User: How can a small helical binder suit a site that mixes greasy helical faces, positively charged arginines and acidic loops? The target is a peptidase C51 domain-containing protein from Thermomonospora, and the binder is a 63-residue minibinder.

Target sequence: MAGKRRFDRLTRITDTVNTIPGLTRLAEGFRSRQGAVAGALVAGAVATTGLTIATQAPAESAVRAASPVNVFADEGDRSEGRGEGEVTAEKKATAEDVIKIAKSQVGIGEDSAGKSKYGEWFATTDRAVQTVKRDGGSNPKVYEDAAWCAMFLAWVADKTGDKDVLGADPYTVTYAGSFEDQGRWGTKAKPGAIVFFDWDGGKSIGGIDHVGLVTEVLDNGKVKTVEGNISNQVVSKVRTPDTIVGYGYPEYAG

Starting binder: MEEWIRSLSETDLDKLEFLLEIYRRAPPSMRQFIVMSLAQESVERLRSAYREAKAWARRNGLI

The predicted pose of the binder on its target:
């Protein structure tokens, strides 16, 4: 089982890498003696340019099409579903409800345009309007193309009928911070807990870069998870504690 | 590329997967930085690129 999971993972990564124009050819060039010389020249230029442009780029990716004029709000911000939605406040999700829905999504991936159904859905929600404004933007459509590991969890909660049960936030550091603020943050794995990762192995909330759902607690600090946005799809994984920062504990029924 | 990827540790594969997600969402300059970093088939370059892409993604609200 473990060998098959790694093999499938490597296949997905390799397929993704093979879609990147010129990457394989460039790597072949670096491996040759000529590639070593060319690599030094190109890598130096790209690294310098990339650092400079990456420092400058935040405004471009964040402010594209974002316009203060869109906050006219007279028409576009009139709420859909003007409170006539059916609210059953007594319907509370269990961990089992969340786990079942998350597992049902394993294998679902991005479309050919690189969009996820979870990001496209989240962009239509009232939560997305709130979070985009909190974070300095004005246009929730930015979530359509965004990393979707946390928006996947928001989608899972919505499908239970208890849309806020997971308390998901599109940004992983903010999401973990919300659990900590509620006193629902810890280091003990539980089924249905939200697990947070830092691929550098750091243990601070500020270093978190990925999130998932615990489906099963295993021996030796390992957990089985369902995670969105791994190699462009929903996957089930076994995770070791090396890169786990902590767990958030949703307020489930029961 | 495939042979190098196969040699990576599980946690370096986590970093590679992260870089591939940032690549899809990044502007051309960051995309080119990621491509040049991965093309070197170097664990040190992979880890350095991961940290840069992570910082960029945080500044841009992607994570």
């Amino acid at each position: 089982m473990a060998g098959k999971r790694r093999f499938d993972r490597l296949t997905r990564i390799t397929d993704t890498v093979n879609t990147i124009p010129g990457l394989t050819r460039l790597a072949e060039g670096f491996r040759s003696r000529q590639g070593a010389v060319a690599g030094a020249l190109v890598a130096g230029a790209v690294a310098t340019t990339g650092l400079t442009i990456a420092t400058q780029a935040p405004a471009e990716s964040a402010v594209r099409a974002a316009s203060p004029v869109n906050v006219f709000a007279d028409e576009g911000d009139r709420s859909e579903g003007r409170g006539e939605g059916e609210v059953t406040a007594e319907k509370k999700a269990t961990a089992e409800d969340v786990i079942k829905i998350a597992k049902s999504q394993v294998g679902i991936g991005e479309d050919s345009a690189g969009k996820s159904k979870y990001g496209e859905w989240f962009a239509t929600t009232d939560r997305a309007v709130q979070t985009v404004k909190r974070d300095g933007g004005s246009n929730p459509k930015v979530y359509e193309d965004a990393a979707w590991c946390a928006m996947f969890l928001a989608w899972v909660a919505d499908k239970t009928g208890d849309k806020d049960v997971l308390g998901a936030d599109p940004y992983t550091v903010t999401y973990a911070g919300s659990f900590e603020d509620q006193g629902r943050w810890g280091t003990k794995a539980k089924p249905g807990a939200i697990v947070f990762f830092d691929w550098d192995g750091g243990k601070s909330i500020g270093g978190i870069d990925h999130v998932g759902l615990v489906t099963e607690v295993l021996d030796n600090g390992k957990v089985k998870t369902v995670e969105g946005n791994i190699s462009n799809q929903v996957v089930s994984k076994v995770r070791t504690p090396d890169t786990i920062v902590g767990y958030g504990y949703p307020e489930y029924a029961g | 590329m495939e042979e190098w990827i196969r040699s990576l540790s599980e946690t370096d594969l986590d970093k590679l997967e992260f870089l591939l997600e940032i690549y899809r969402r990044a502007p051309p300059s960051m995309r080119q930085f990621i491509v040049m970093s991965l093309a070197q088939e170097s664990v040190e370059r992979l880890r350095s690129a991961y940290r840069e892409a992570k910082a960029w993604a945080r500044r841009n609200g992607l994570i």

Expert: It has to cover nonpolar surface while finding partners for the charged groups it takes out of water. Every structure and binding effect discussed here comes from computation, not measurement.

User: What does K15I+R58Q do to the starting design?

Expert: The modelled interaction gets stronger, making this candidate the baseline, the design that further mutations build on. Binder Ile15 rests against target Trp199 as lysine did, without the backbone hydrogen bond. Binder Gln58 keeps arginine's hydrogen bond to the backbone of target Gly206 but drops the one to Ile208. These losses don't explain the gain.

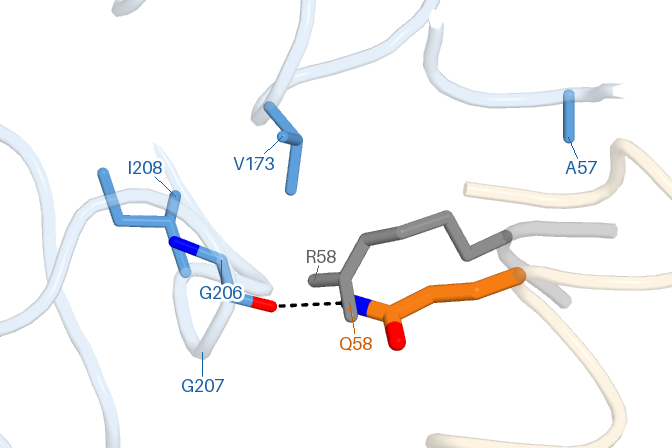
R58Q near target Gly206, Gly207 and Ile208, with the old side chain gray, the new one orange and target residues blue. Only one of the repeated predictions is pictured each time, with dashes for its possible hydrogen bonds; the text follows the consensus of the predictions, so the two can differ.

User: What about E41F+K54L?

Expert: The pair is computed to be strongly unfavorable. In a binder loop, Phe41 still touches target Ala27 and Arg31 but cannot form glutamate's salt bridge to that arginine. In the binder's fourth helix, Leu54 loses lysine's salt bridge to target Asp198 and hydrogen bond to the Gly207 backbone. The binder shifts, plausibly because charge pairing is lost in separate regions.

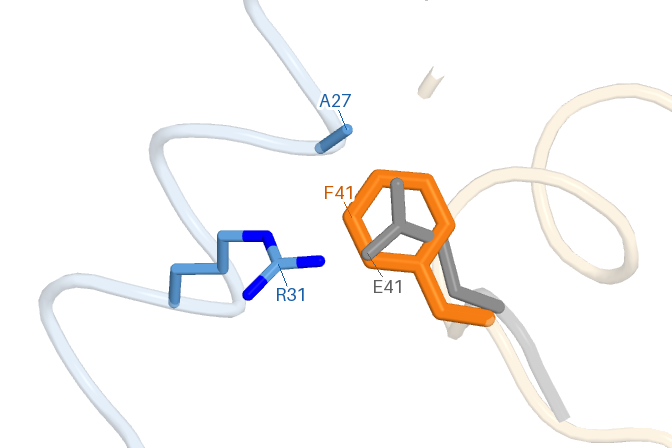
E41F beside target Ala27 and Arg31, with the old binder overlaid on the new pose.

User: How does I15L+R24P+E41I+N60M fare?

Expert: The modelled interaction gets weaker. The binder moves, its Leu15 leaving target Trp199 and its Met60 leaving target Ala54. Binder Pro24 and Ile41 give up salt bridges to target Glu110 and Arg31, respectively. Proline, lacking a backbone amide hydrogen, may also disturb the second helix.

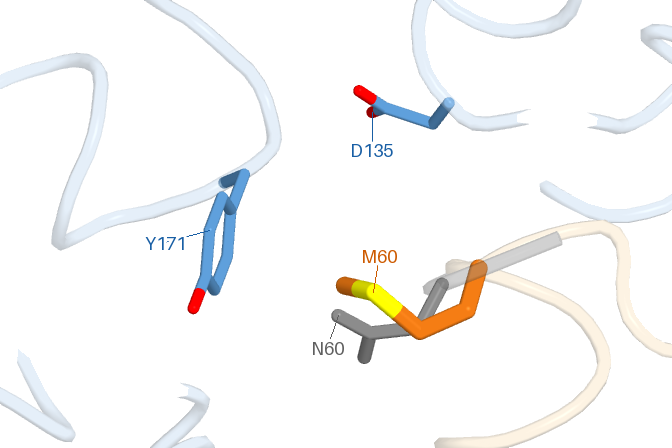
N60M with target Asp135 and Tyr171, the old binder superimposed on the new pose.

User: And F33A+Q58R?

Expert: This candidate is computed to be unfavorable. Trimming Phe33 in the binder's third helix removes its contact with target Val46. The pose changes somewhat, and binder Arg58 finds no lasting partner, whereas glutamine bonded to target Gly206. Either mutation could be responsible.

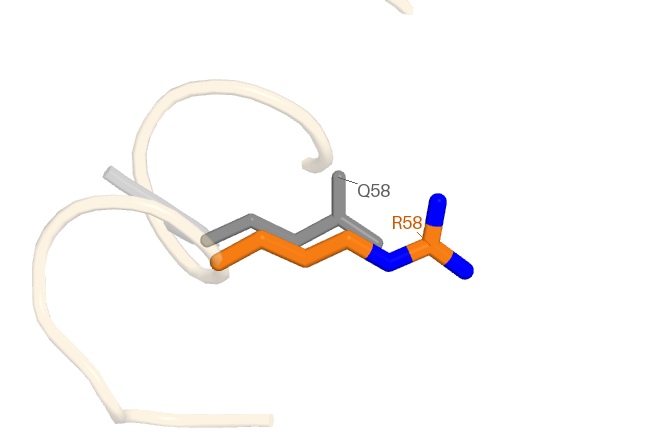
Q58R, with the old binder overlaid on the new pose and no target residue near enough to draw.

User: What happens with Q40W+I63R?

Expert: The modelled interaction strengthens, and both mutations enter the baseline. Binder Trp40 keeps the contact with target Phe30 and also reaches Leu51. At the binder's C-terminus, Arg63 lies against target Ala147 and hydrogen-bonds to the backbone of Asp209, a residue isoleucine only leaned on. Wider nonpolar coverage, the new bond or the accompanying shift in pose could each help.

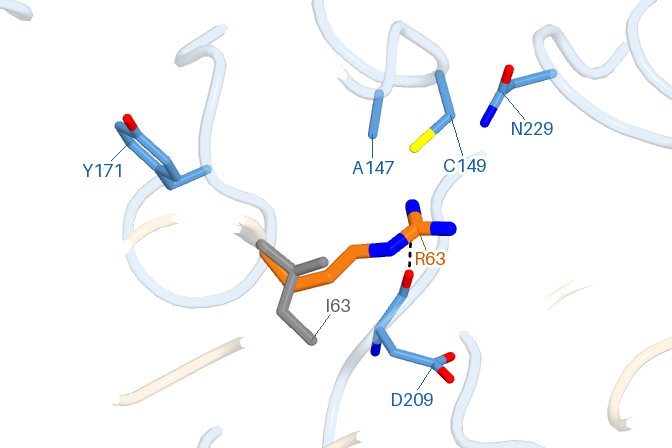
I63R among target Ala147, Tyr171 and Asp209, with the old binder overlaid on the new pose.

User: What comes of V35I+M36S+R51K+N60Q?

Expert: A much weaker modelled interaction, with the binder displaced. Binder Met36 covered target Leu26, Phe30 and Ala54, while small, polar serine only grazes the first two. Binder Ile35 trades target Leu23 for Ile20, and binder Gln60 loses target Ala66. Binder Lys51 keeps arginine's charge but not its salt bridge to target Asp200, so even a conservative swap need not preserve a contact.

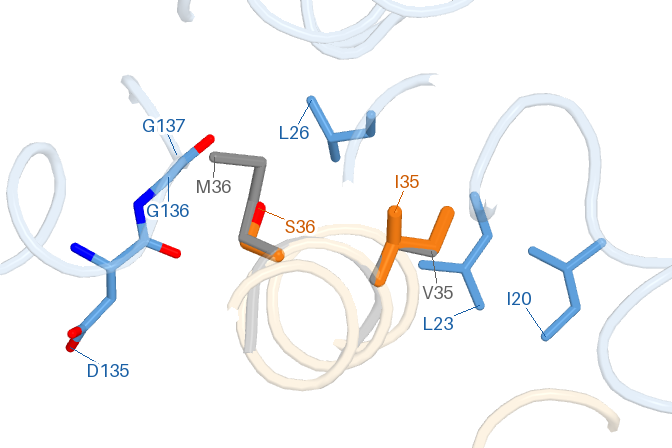
M36S+V35I near target Ile20, Leu23 and Leu26, the old binder superimposed on the new pose.

User: What is the effect of W56Y+N60Y?

Expert: The modelled interaction is essentially unchanged, so the baseline stays. Binder Tyr56 loses tryptophan's faint contact with target Ala62, and binder Tyr60 meets target Ala57 instead of Ala66. Binder Arg63 adds a hydrogen bond to target His210, with no evident net benefit.

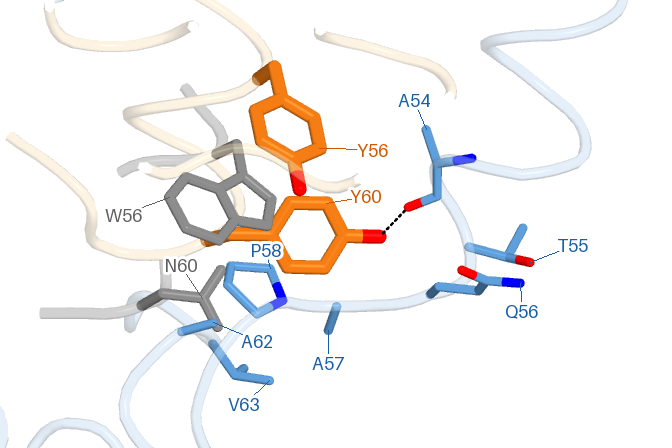
N60Y+W56Y near target Ala57, Pro58 and Ala62.

User: How about E21D+R24K+P27S+W40Q?

Expert: This set is computed to be favorable and becomes the baseline. Binder Lys24 preserves the salt bridge to target Glu110, while binder Asp21 sits near that like charge and loses glutamate's hydrogen bond to target Asn229. Binder loop position 27 has no stable contact either way, and the restored Gln40 keeps target Phe30 but releases Leu51.

Those changes hardly explain an improvement. Gains elsewhere may contribute: binder Met1 meets target Ala27, and binder Tyr50 hydrogen-bonds to target Asp198.

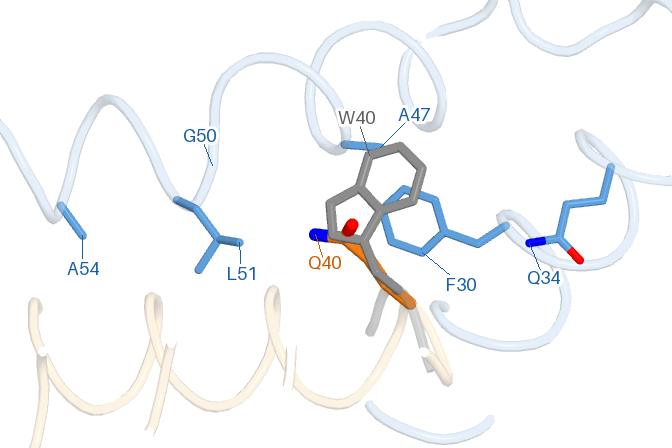
W40Q with target Phe30, Gln34 and Leu51.

User: What does E2M+S7Y+M36E+E41D do?

Expert: It weakens the modelled interaction. Binder Glu36 only brushes target Leu26, and its charge probably suits the nonpolar Leu26 and Phe30 patch poorly. The shorter binder Asp41 loses the salt bridge to target Arg31. In the binder's first helix, Met2 exchanges target Thr14 for Leu23 and Ala27, while position 7 stays marginal to target Arg6.

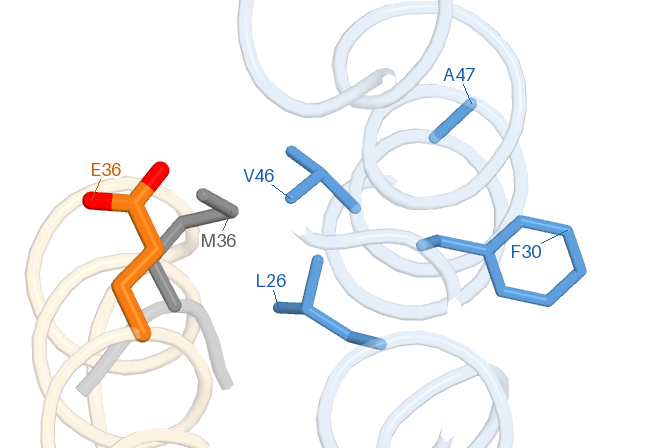
M36E beside target Leu26, Phe30 and Val46.

User: And I15Q+F33A+M36R+A53V?

Expert: The combination is computed to be unfavorable. Binder Gln15 stays on target Trp199 and adds a backbone hydrogen bond. Binder Ala33 moves from target Ala54 to Ile53, which binder Val53 also reaches. Binder Arg36, however, only skims target Leu26 and Phe30. Serine, glutamate and arginine all cover that patch poorly, suggesting a need for nonpolar bulk, though none is tested alone.

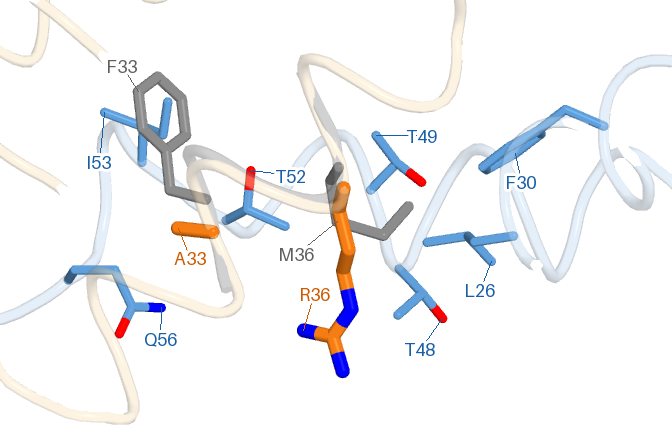
M36R+F33A near target Leu26, Phe30, Thr49 and Ile53.

User: Where does T11G+K54R lead?

Expert: The modelled interaction becomes far weaker. Despite its charge, binder Arg54 loses lysine's contacts with target Asp198, Gly207 and Asp209. Binder Gly11 gives up only glancing contacts but may loosen the second helix. As the pose moves, binder Asp14 also parts from target Trp199 and Arg239. Since neither leucine nor arginine holds these loop contacts, lysine's shape may matter alongside its charge.

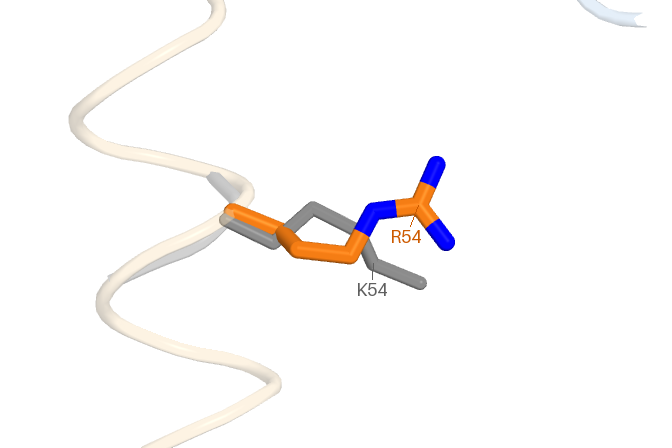
K54R, with the old binder overlaid on the new pose and no target residue within drawing range.

User: What about I15E+Q40W?

Expert: This candidate is computed to be highly unfavorable, and it adopts a different pose. Binder Glu15 loses target Trp199, while binder Trp40 keeps target Phe30 and adds Val42. Tryptophan was tolerated in an earlier baseline, so suspicion falls on glutamate, perhaps repelled by the target's Asp198 and Asp200.

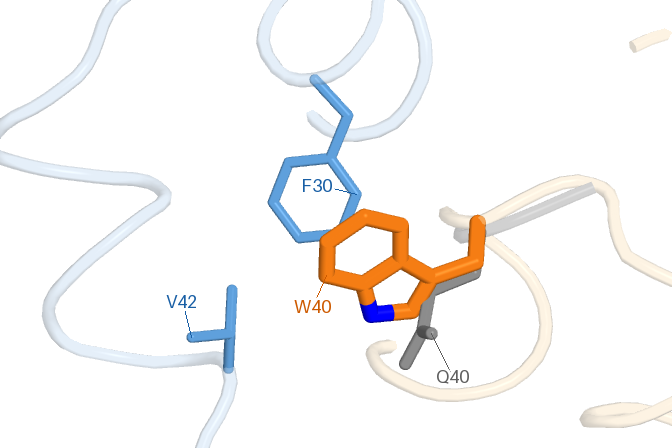
Q40W with target Phe30 and Val42, the old binder superimposed on the new pose.

User: How does F18M+Q58R+R59E+R63I compare?

Expert: Its modelled interaction is much weaker. Binder Ile63 loses arginine's hydrogen bond to the target Asp209 backbone. Binder Met18 switches from target Asp209 to Trp199, which binder Asp14 and Ile15 both leave. Binder Arg58 trades target Gly206 for Tyr171, Val173 and the Ile208 backbone, and binder position 59 remains peripheral. The new contacts apparently fail to offset the losses.

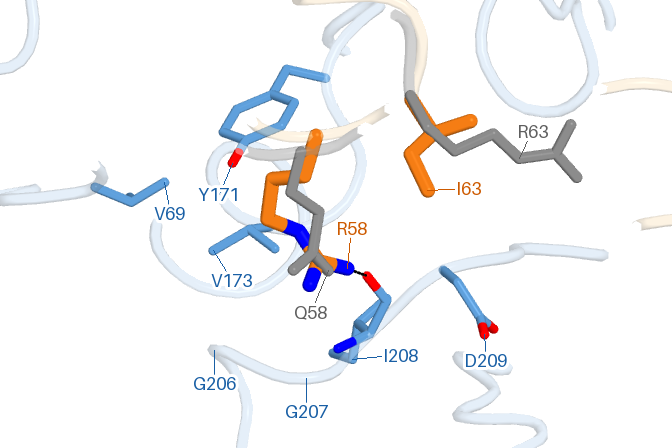
Q58R+R63I near target Tyr171, Val173, Ile208 and Asp209.

User: What happens with E10P+Q58H?

Expert: Together they are computed to be very unfavorable. Binder Pro10 forfeits glutamate's salt bridges to target Arg6 and Arg9, and binder His58 lacks glutamine's bond to target Gly206. Losing polar anchors on separate helices may explain why the binder shifts.

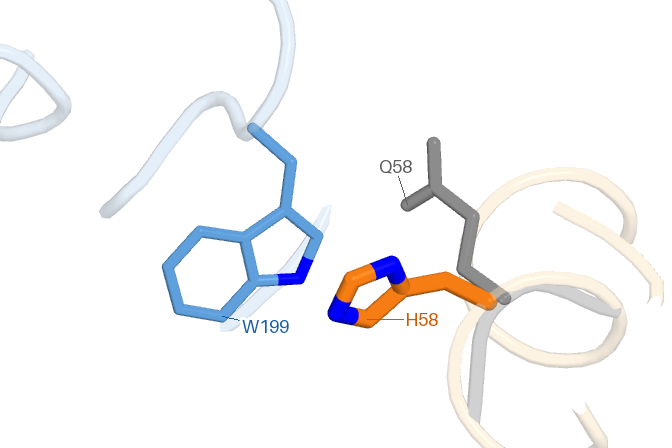
Q58H with target Trp199, the old binder overlaid on the new pose.

User: And L13F+I15L+R59G+R63K?

Expert: The modelled interaction weakens sharply. Binder Phe13 retains target Arg9, Leu10 and Ile13 and adds Arg6, but the pose moves. Binder Lys63 loses target Ala147 and Asp209, and binder Gly59 sheds its faint contacts. Binder Leu15 again misses target Trp199, hinting that being nonpolar is not enough there.

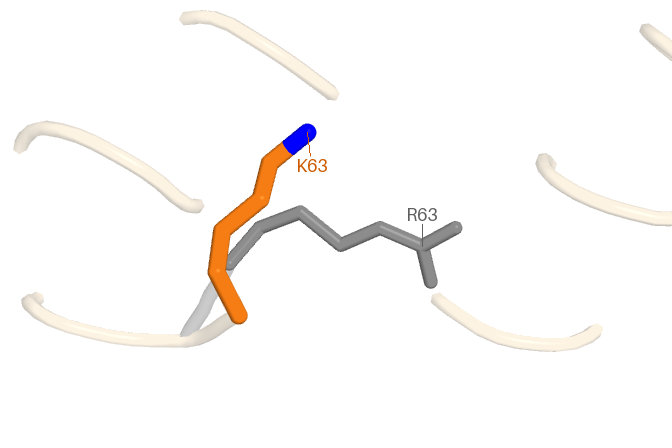
R63K, with the old binder superimposed on the new pose and no target residue close enough to show.

User: What does D21E+Q58R give?

Expert: It is computed to be strongly unfavorable, which the contacts don't explain. Binder Glu21 remains near the like charge of target Glu110. Binder Arg58 keeps the backbone bond to target Gly206 and adds Gly207 and Ile208. More hydrogen bonds evidently do not guarantee a better prediction.

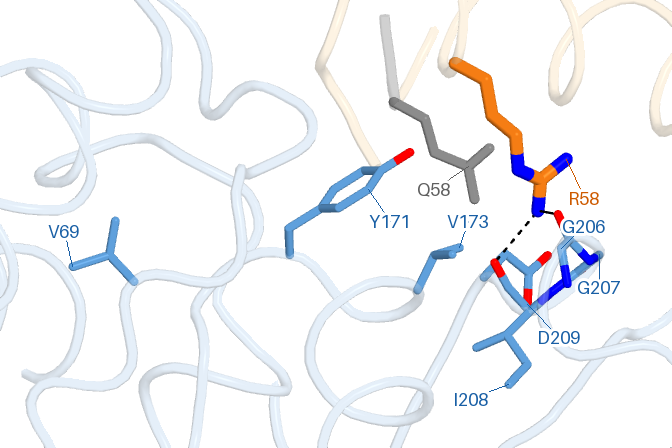
Q58R beside target Gly206, Gly207 and Ile208.

User: Which design is best overall?

Expert: The baseline carrying K15I+E21D+R24K+P27S+R58Q+I63R, whose modelled interaction is far stronger than the starting design's. Its interface is predicted with confidence.

Final binder: MEEWIRSLSETDLDILEFLLDIYKRASPSMRQFIVMSLAQESVERLRSAYREAKAWAQRNGLR

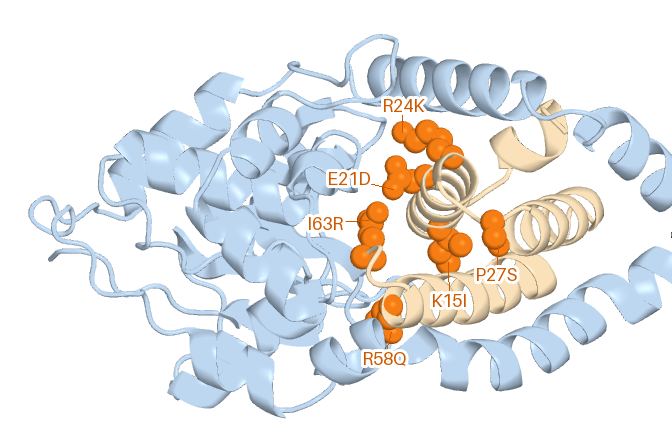
The whole final complex, with the target pale blue, the binder pale orange and side chains that differ from the start as orange spheres.

User: So what does this target want from a binder?

Expert: The predictions favor nonpolar coverage flanked by matched charges, although mutations come in groups, so individual roles are inferred. Binder Ile5, Leu13, Leu16 and Leu20 cover the target helix around Ile13 and Val17, while binder Met36 and Ala39 cover target Leu26 and Phe30. Acidic binder Glu10, Asp14 and Glu17 engage the target's Arg6, Arg9 and Arg239 cluster. Binder Glu41 pairs with target Arg31, and binder Lys24 with target Glu110.

Around the target's acidic loops, they favor binder Ile15 against target Trp199, and binder Tyr50, Arg51 and Lys54 facing the aspartates. Binder Gln58 and Arg63 supply hydrogen bonds to the target backbone.

They disfavor candidates with polar or charged residues at binder position 36, leucine or glutamate at 15, arginine at 58, proline at 10 or 24, or replacements for Glu41 or Lys54, even ones of the same charge.